The binder covers an exposed β-strand edge, the helices to one side of it and a loop to the other, on a PqqD family chaperone of lasso peptide biosynthesis from Streptomyces. All structures and outcomes here come from computation, and none has been measured experimentally.

The target sequence, which may be one domain of the protein, is: MKLSLARDVTLTPVDSGAVLLDGRRGRYYQLNASGSAILHKLLDGDTPAAAAASLSESAPVSEERVHQDVLALVRSLSEADLVEVTQ

The starting minibinder, 71 residues long, is: PLFEIITFRARREPDGEIVVEVEQQPGPPPPDRRRRFRRALREFLEKLLEEMGLTPEEVEEIYERVVAKNQ

Co-folded model of the target and the binder:
């Protein structure tokens, strides 16, 4: 699985996490630190499993729970047309 | 989920007023969500200031209005 930003969507860091700007709809989506960390791993080319393994190393949360959160974030962003997923 | 998404959008009304709409995840906010919301709103309005040419006074007025409406 490969994740990329949708057309006309930009990602900008902010103090509390990151912002996705949807230039077509004029909407700003603010992610907290956890959401930003997940998204950056996936945009860097990690699979959801690899991102979960990496992120769970520094947190007192199980790798399986992090993996579920990664999948949920992908689903939310995809449903909002902010990202594209390819196999 | 550990992640959180807050959605903002702004539009200019025919009378020139800036209206900001907010969408948050369903459910009651945790105790610290109000502080995180205010920080996120501040960051959003700072970007609007650059994009729409707002004055700091206009940003403060919009901030107070949005906070009051979302409490």

The binder's first strand pairs with the target through backbone hydrogen bonds from E4, I6 and F8 to target N32, Q30 and Y28, respectively. Just before that strand, binder L2 and F3 reach toward the target's helices, while the binder's first helix lies across target Y28 and the V14–S16 loop. Each mutant is made from the best design so far, called the parent, and every edit is in the binder.

What does F3Y/R9K do to the starting design?

Prediction: The mutant scores below the parent and is set aside. Binder Y3 rests against target D69, A72 and L73 as the phenylalanine does, and adds hydrogen bonds to the backbone of the latter two. On the first strand, K9 still holds a positive charge near target R27. The contacts do not explain the decline, though removing water from the new hydroxyl may cost more than its bonds return.

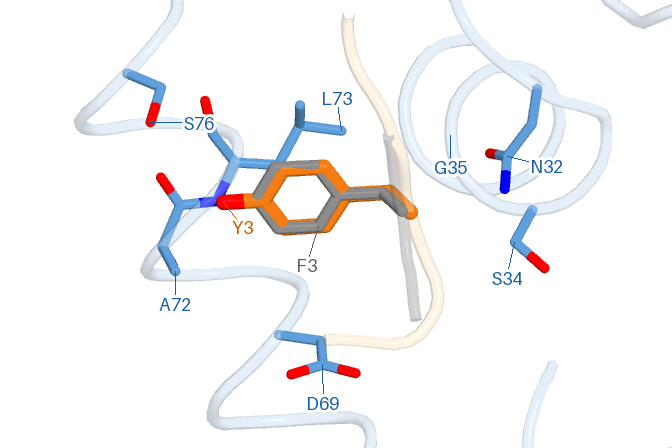
F3Y, with the old side chain gray, the new one orange and target residues, including D69, A72 and L73, blue. Here and below, any dashes link polar atoms that lie close in one sampled model; the discussion ignores those that don't recur across predictions.

How does F3L/E4F fare?

Prediction: The modelled interface deteriorates sharply, and the parent stays. The mutant cannot be placed reliably, so only the old contacts offer clues. Leucine removes the ring lying against target D69, A72 and L73, while E4F puts a bulky hydrophobe beside polar target N32, where the strand pairing begins. Either could be responsible.

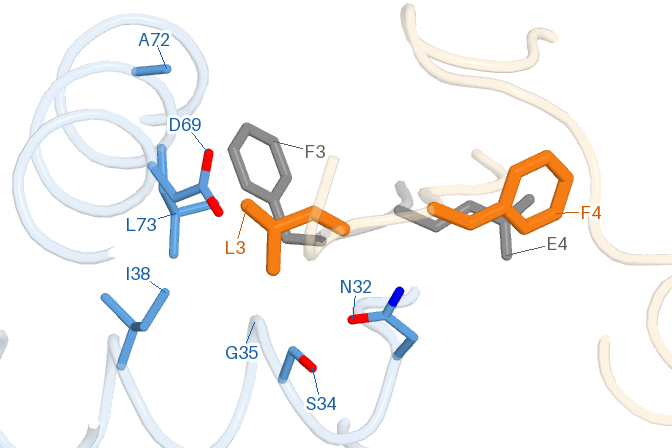
F3L/E4F near target N32, D69, A72 and L73.

What follows from L2I/T7V/E23L/Q71M?

Prediction: The modelled interface improves, and this mutant becomes the parent. Binder I2 keeps the backbone hydrogen bonds to target N32 and D69 and extends its packing from target V61 to S34, I38 and D69. V7 trades a hydroxyl for a methyl, staying against target Y29 but leaving target R27, which L23 on the binder's second strand now meets. M71 makes no lasting contact, and binder K47 leaves target Y28. Better nonpolar packing is a plausible cause, but no single edit can take the credit.

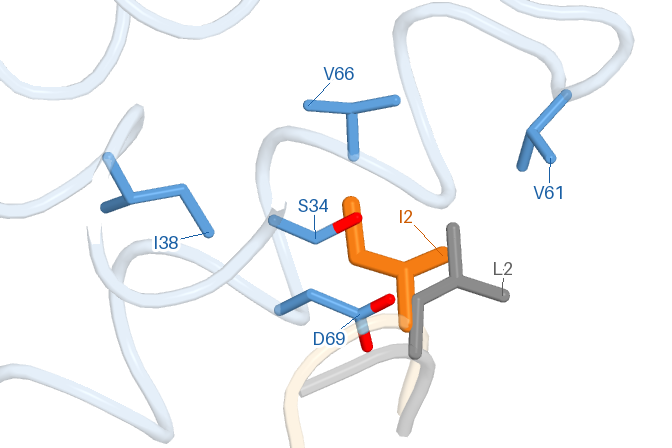
L2I among target S34, I38, V61, V66 and D69.

Where does E4G/I6L/E43W/K47W stand against this parent?

Prediction: It scores far below and is dropped, with no dependable model of the complex. In the parent, binder E4 and I6 pair with target N32 and Q30, and glycine may loosen that stretch. On the helix, binder E43 hydrogen-bonds to target S16 and Q30, and K47 lies against target T12. Two tryptophans could crowd this surface and disrupt its polar contacts.

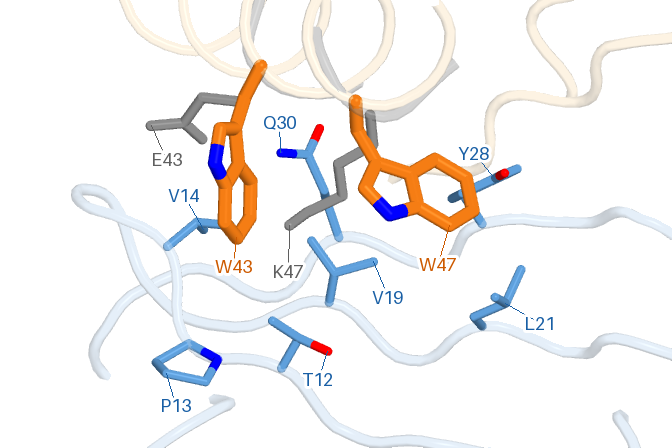
E43W/K47W overlaid on the parent's pose, near target T12, V14, Y28 and Q30.

What is the effect of F3V/L41F?

Prediction: The modelled interface deteriorates greatly, and neither edit is kept. The binder's position becomes uncertain. Valine is probably too short to replace the F3 ring against target D69, A72 and L73. Binder L41, in the first helix, has no persistent target contact, but enlarging it might disturb the binder's own fold.

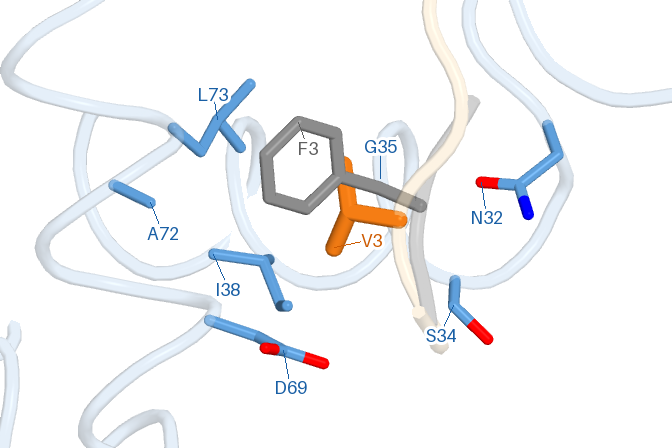
F3V beside target I38, D69, A72 and L73.

Does P1S/I6V make a difference?

Prediction: The mutant scores about level with the parent, which is retained. At the binder's tip, P1 grazes target D69, and S1 grazes target R65 and D69. V6 makes the same backbone hydrogen bond to target Q30 as I6. Both side chains are β-branched and suit a strand, which may be enough where the main chain makes the contact.

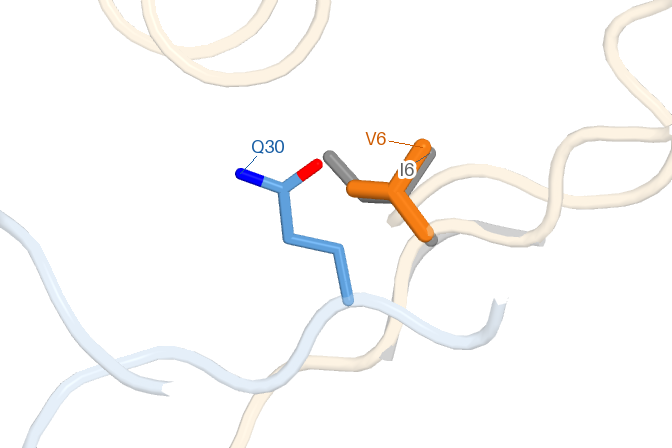
I6V next to target Q30.

What happens with F3T/I6L/F8Q/L23D?

Prediction: This mutant falls far below the parent and is discarded. No convincing bound arrangement emerges. Threonine replaces the ring on target A72 and L73, while positions 6 and 8, which pair with target Q30 and Y28, both change. D23 could in principle attract target R27, but gives up the leucine that leans on it. Making three hydrophobic positions polar probably sacrifices too much packing.

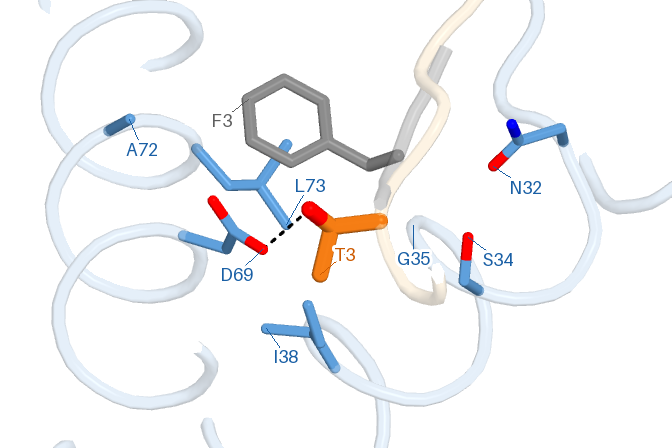
F3T with target I38, D69, A72 and L73.

How does E46R/K47V, in the first helix, compare?

Prediction: It scores above the parent and takes its place. Binder K47 rests on target T12, whereas the shorter, uncharged V47 only brushes target T12, V14, V19 and Y28. Position 46 has no steady contact before or after, and binder E51 loses a hydrogen bond to target Y28, so the contacts offer little explanation. Swapping an acid for a base may suit the region around target D15.

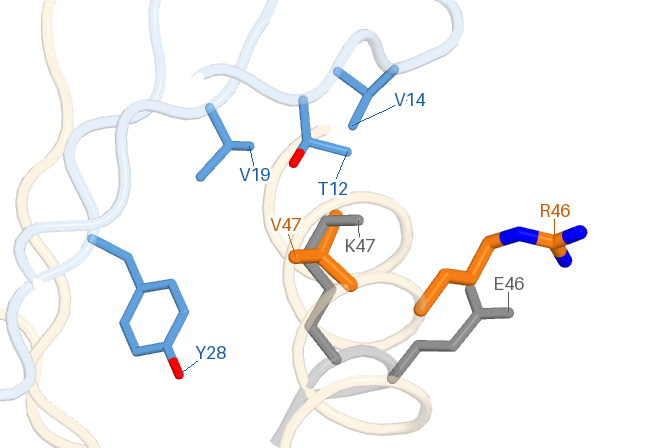
E46R/K47V with target T12, V14, V19 and Y28.

What comes of E4T/V7Y, in the first strand?

Prediction: The modelled interface deteriorates, so the parent stands. Binder T4 preserves the backbone hydrogen bonds to target N32 but loses the packing that the longer glutamate provides there. Y7 lies against target Y29 just as V7 does, gaining no new partner for its extra bulk. The lost packing is a possible cause, although the edits are not tested separately.

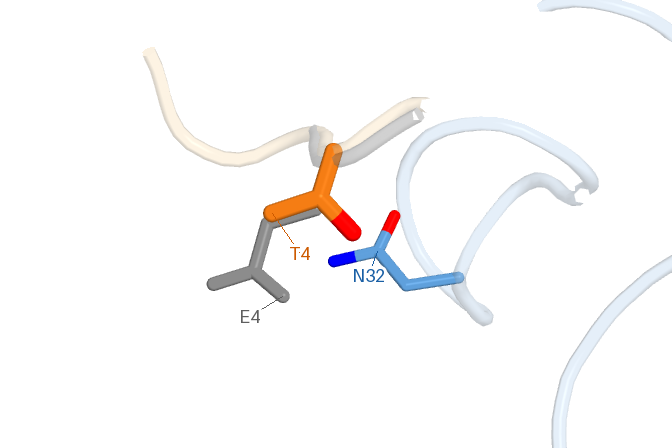
E4T beside target N32.

How does the design respond to P1I/I2V/L23Q/E43W?

Prediction: It scores far below the parent, and the edits are abandoned. The complex cannot be modelled with confidence. Binder P1 has only a glancing contact to lose, but I2V shortens a side chain lying against target S34, I38 and D69, and L23Q makes the partner of target R27 polar. E43W removes the carboxylate that hydrogen-bonds to target S16. Several parts of the interface may suffer together.

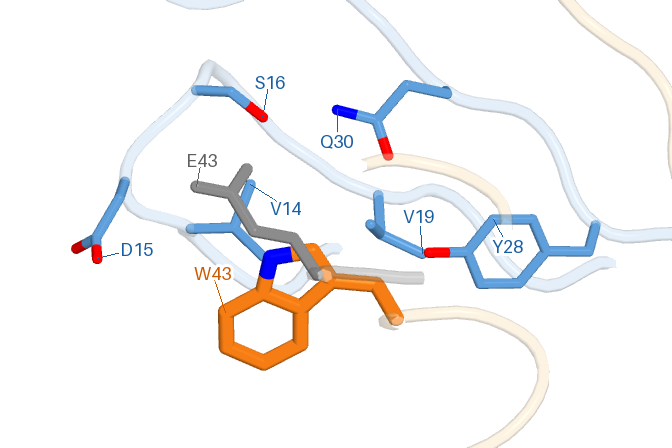
E43W near target V14, D15, S16 and Q30.

What does Q24D/M52F bring?

Prediction: The modelled interface improves, and both edits pass into the new parent. Binder position 24, in a loop, has no regular target contact with either residue. In the first helix, F52 lightly touches target Y28, where methionine has no steady contact, and neighbouring binder E51 now packs against that tyrosine and hydrogen-bonds to it. The phenylalanine may help seat the helix, though an indirect contribution from D24 remains possible.

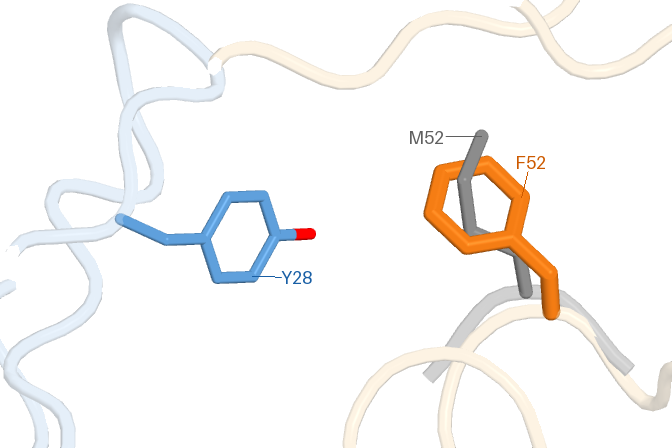
M52F and target Y28.

Where does R39I/L48I land?

Prediction: It scores below the parent and is not adopted. Both helix positions keep their partners, with 39 skimming target S16 and 48 resting on target Y28. Elsewhere, a salt bridge that the parent makes between binder R46 and target D15 disappears, as does the packing of binder F8 on target Q30 and binder E51 on target Y28. New contacts from binder A40 to target Q30 and binder E43 to the backbone of target D15 apparently do not compensate.

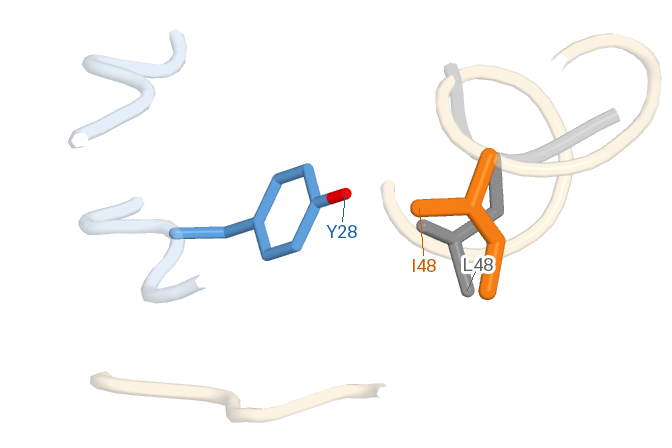
L48I against target Y28.

What is the result of I5E/I6D?

Prediction: The modelled interface deteriorates severely, leaving the parent in place. No trustworthy binding pose is found. Binder I5 sits on target Y29 and L31, a hydrophobic patch where a carboxylate would be costly to bury. Aspartate is also a poor strand former and may undermine the pairing of position 6 with target Q30.

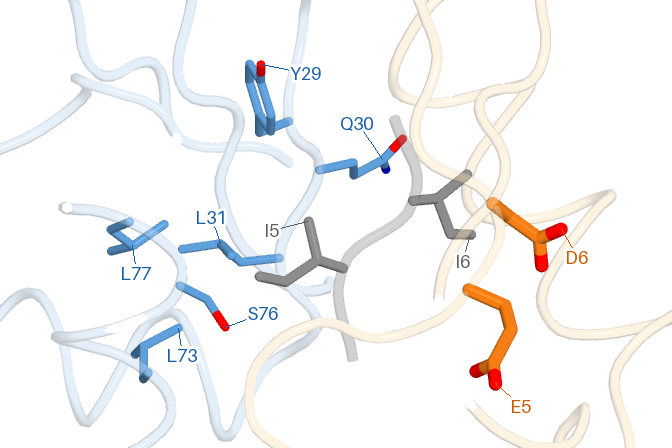
I5E/I6D overlaid on the parent's pose, near target Y29, Q30, L31 and L73.

How does I2V/F8D turn out?

Prediction: The mutant scores far below the parent and goes no further. Its placement on the target is unresolved. Valine offers less surface than binder I2 to target S34, I38 and D69. Binder F8 pairs with target Y28 and lies against target Q30, so aspartate could weaken both the strand and its packing. I2V is never tested alone, so its share is unknown.

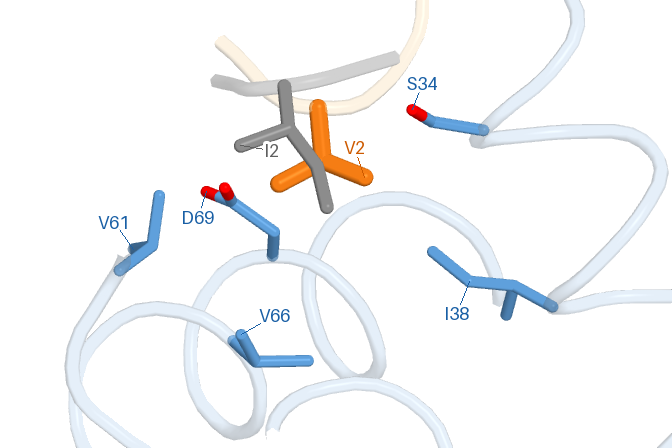
I2V among target S34, I38, V61, V66 and D69.

What does E43Y/E51V do on the first helix?

Prediction: The modelled interface deteriorates markedly, and the parent is kept. Binder Y43 still covers target V14 and D15 but loses the glutamate's hydrogen bonds to target S16. V51 gives up both the hydrogen bond and the packing with target Y28. The binder's strand also loses contacts, including I5 with target L31 and the backbone bond from A10 to target G26. Together, the two glutamates seem worth more than any relief from repulsion between binder E43 and target D15.

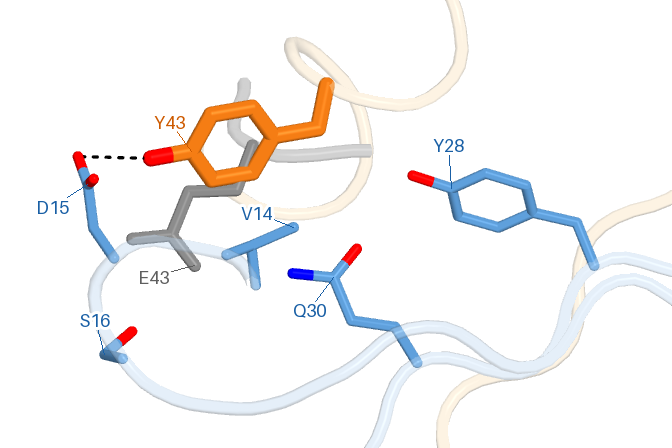
E43Y beside target V14, D15, S16, Y28 and Q30.

How does L48I/P56D compare with the parent?

Prediction: The modelled interface is essentially unchanged in quality, and the parent carries on. Binder I48 meets target Y28 as leucine does, although binder E51 again loses its packing there. Position 56, in the second helix, has no lasting target contact either way. Since L48I is tolerated here, R39I is the likelier cause of the decline in R39I/L48I.

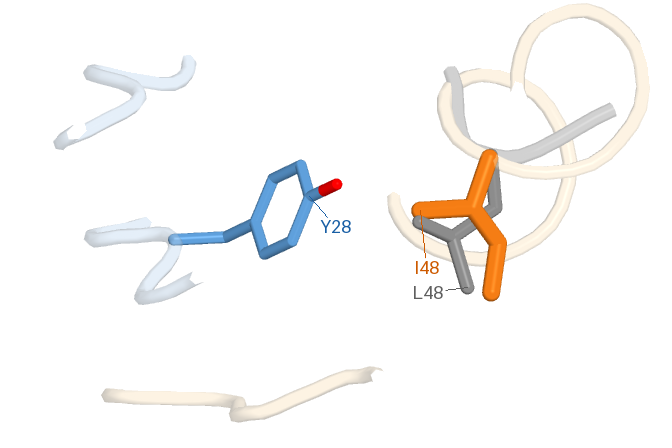
L48I next to target Y28.

What happens when L41R/R46F is introduced?

Prediction: It scores far below the parent and is rejected. Binder R41, like the leucine, only just reaches target Q30, while F46 forfeits the salt bridge to target D15 and finds no other partner. Binder E51 also loses its hydrogen bond to target Y28, and packing shifts along both strand and helix. The missing charge pair may matter, as may placing a charge at a hydrophobic helix position.

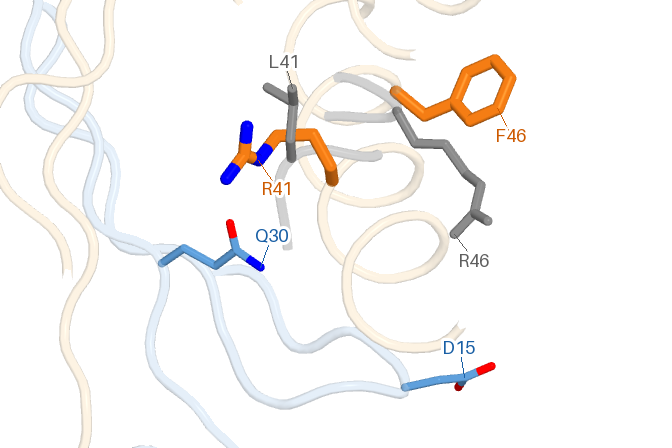
L41R/R46F with target D15 and Q30.

What is the outcome of I2Y/I6L?

Prediction: The modelled interface deteriorates, and the parent remains. Binder Y2 retains the backbone hydrogen bond to target N32, but loses the one to target D69 and the packing against target S34, I38 and D69. L6 still pairs with target Q30. The contacts suggest that tyrosine is too large for the site, though I6L may contribute.

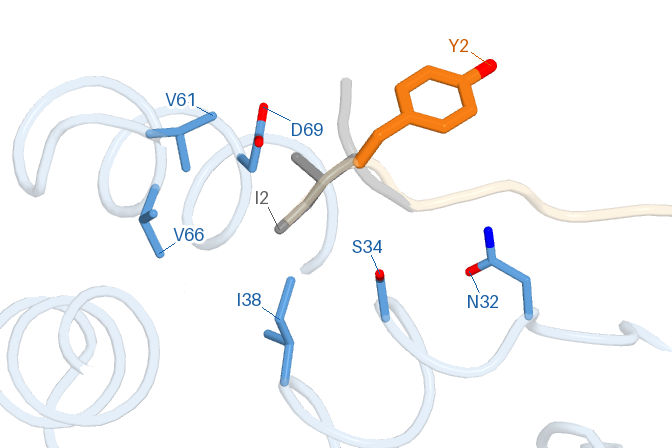
I2Y near target N32, S34, I38 and D69.

The best design overall carries L2I/T7V/E23L/Q24D/E46R/K47V/M52F/Q71M. It scores far above the start, and its interface is predicted with confidence.

Its sequence is: PIFEIIVFRARREPDGEIVVEVLDQPGPPPPDRRRRFRRALREFLRVLLEEFGLTPEEVEEIYERVVAKNM

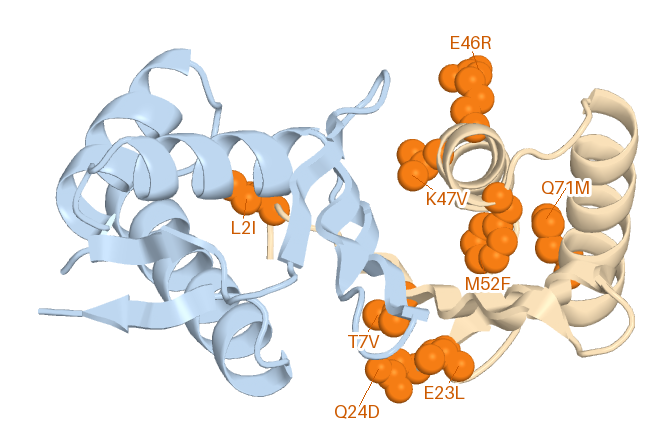
The whole final complex, with the target pale blue, the binder pale orange and side chains that differ from the start as orange spheres.

Against this target, the predictions favor a binder strand whose positions 4, 6, 8 and 10 pair with the backbone of target N32, Q30, Y28 and G26. Around it they favor well-fitted hydrophobic side chains: isoleucine at 2 against target S34 and I38, phenylalanine at 3 against target A72 and L73, isoleucine at 5 and valine at 7 on target Y29, phenylalanine at 8 on target Q30, and leucine at 23 on target R27. Position 6 appears to accept isoleucine or valine.

Along the helix, they favor glutamate at 43 for target S16, arginine at 46 for target D15, and probably arginine at 39. Target Y28 is best served by hydrophobic residues at 44, 48 and 52, with a hydrogen-bonding glutamate at 51. Bearing in mind that every mutant combines edits, the predictions argue against shrinking the ring at 3, placing a large aromatic at 2 or 43, putting acids at 5, 6 or 8, and replacing the helix's polar contacts with hydrophobic bulk.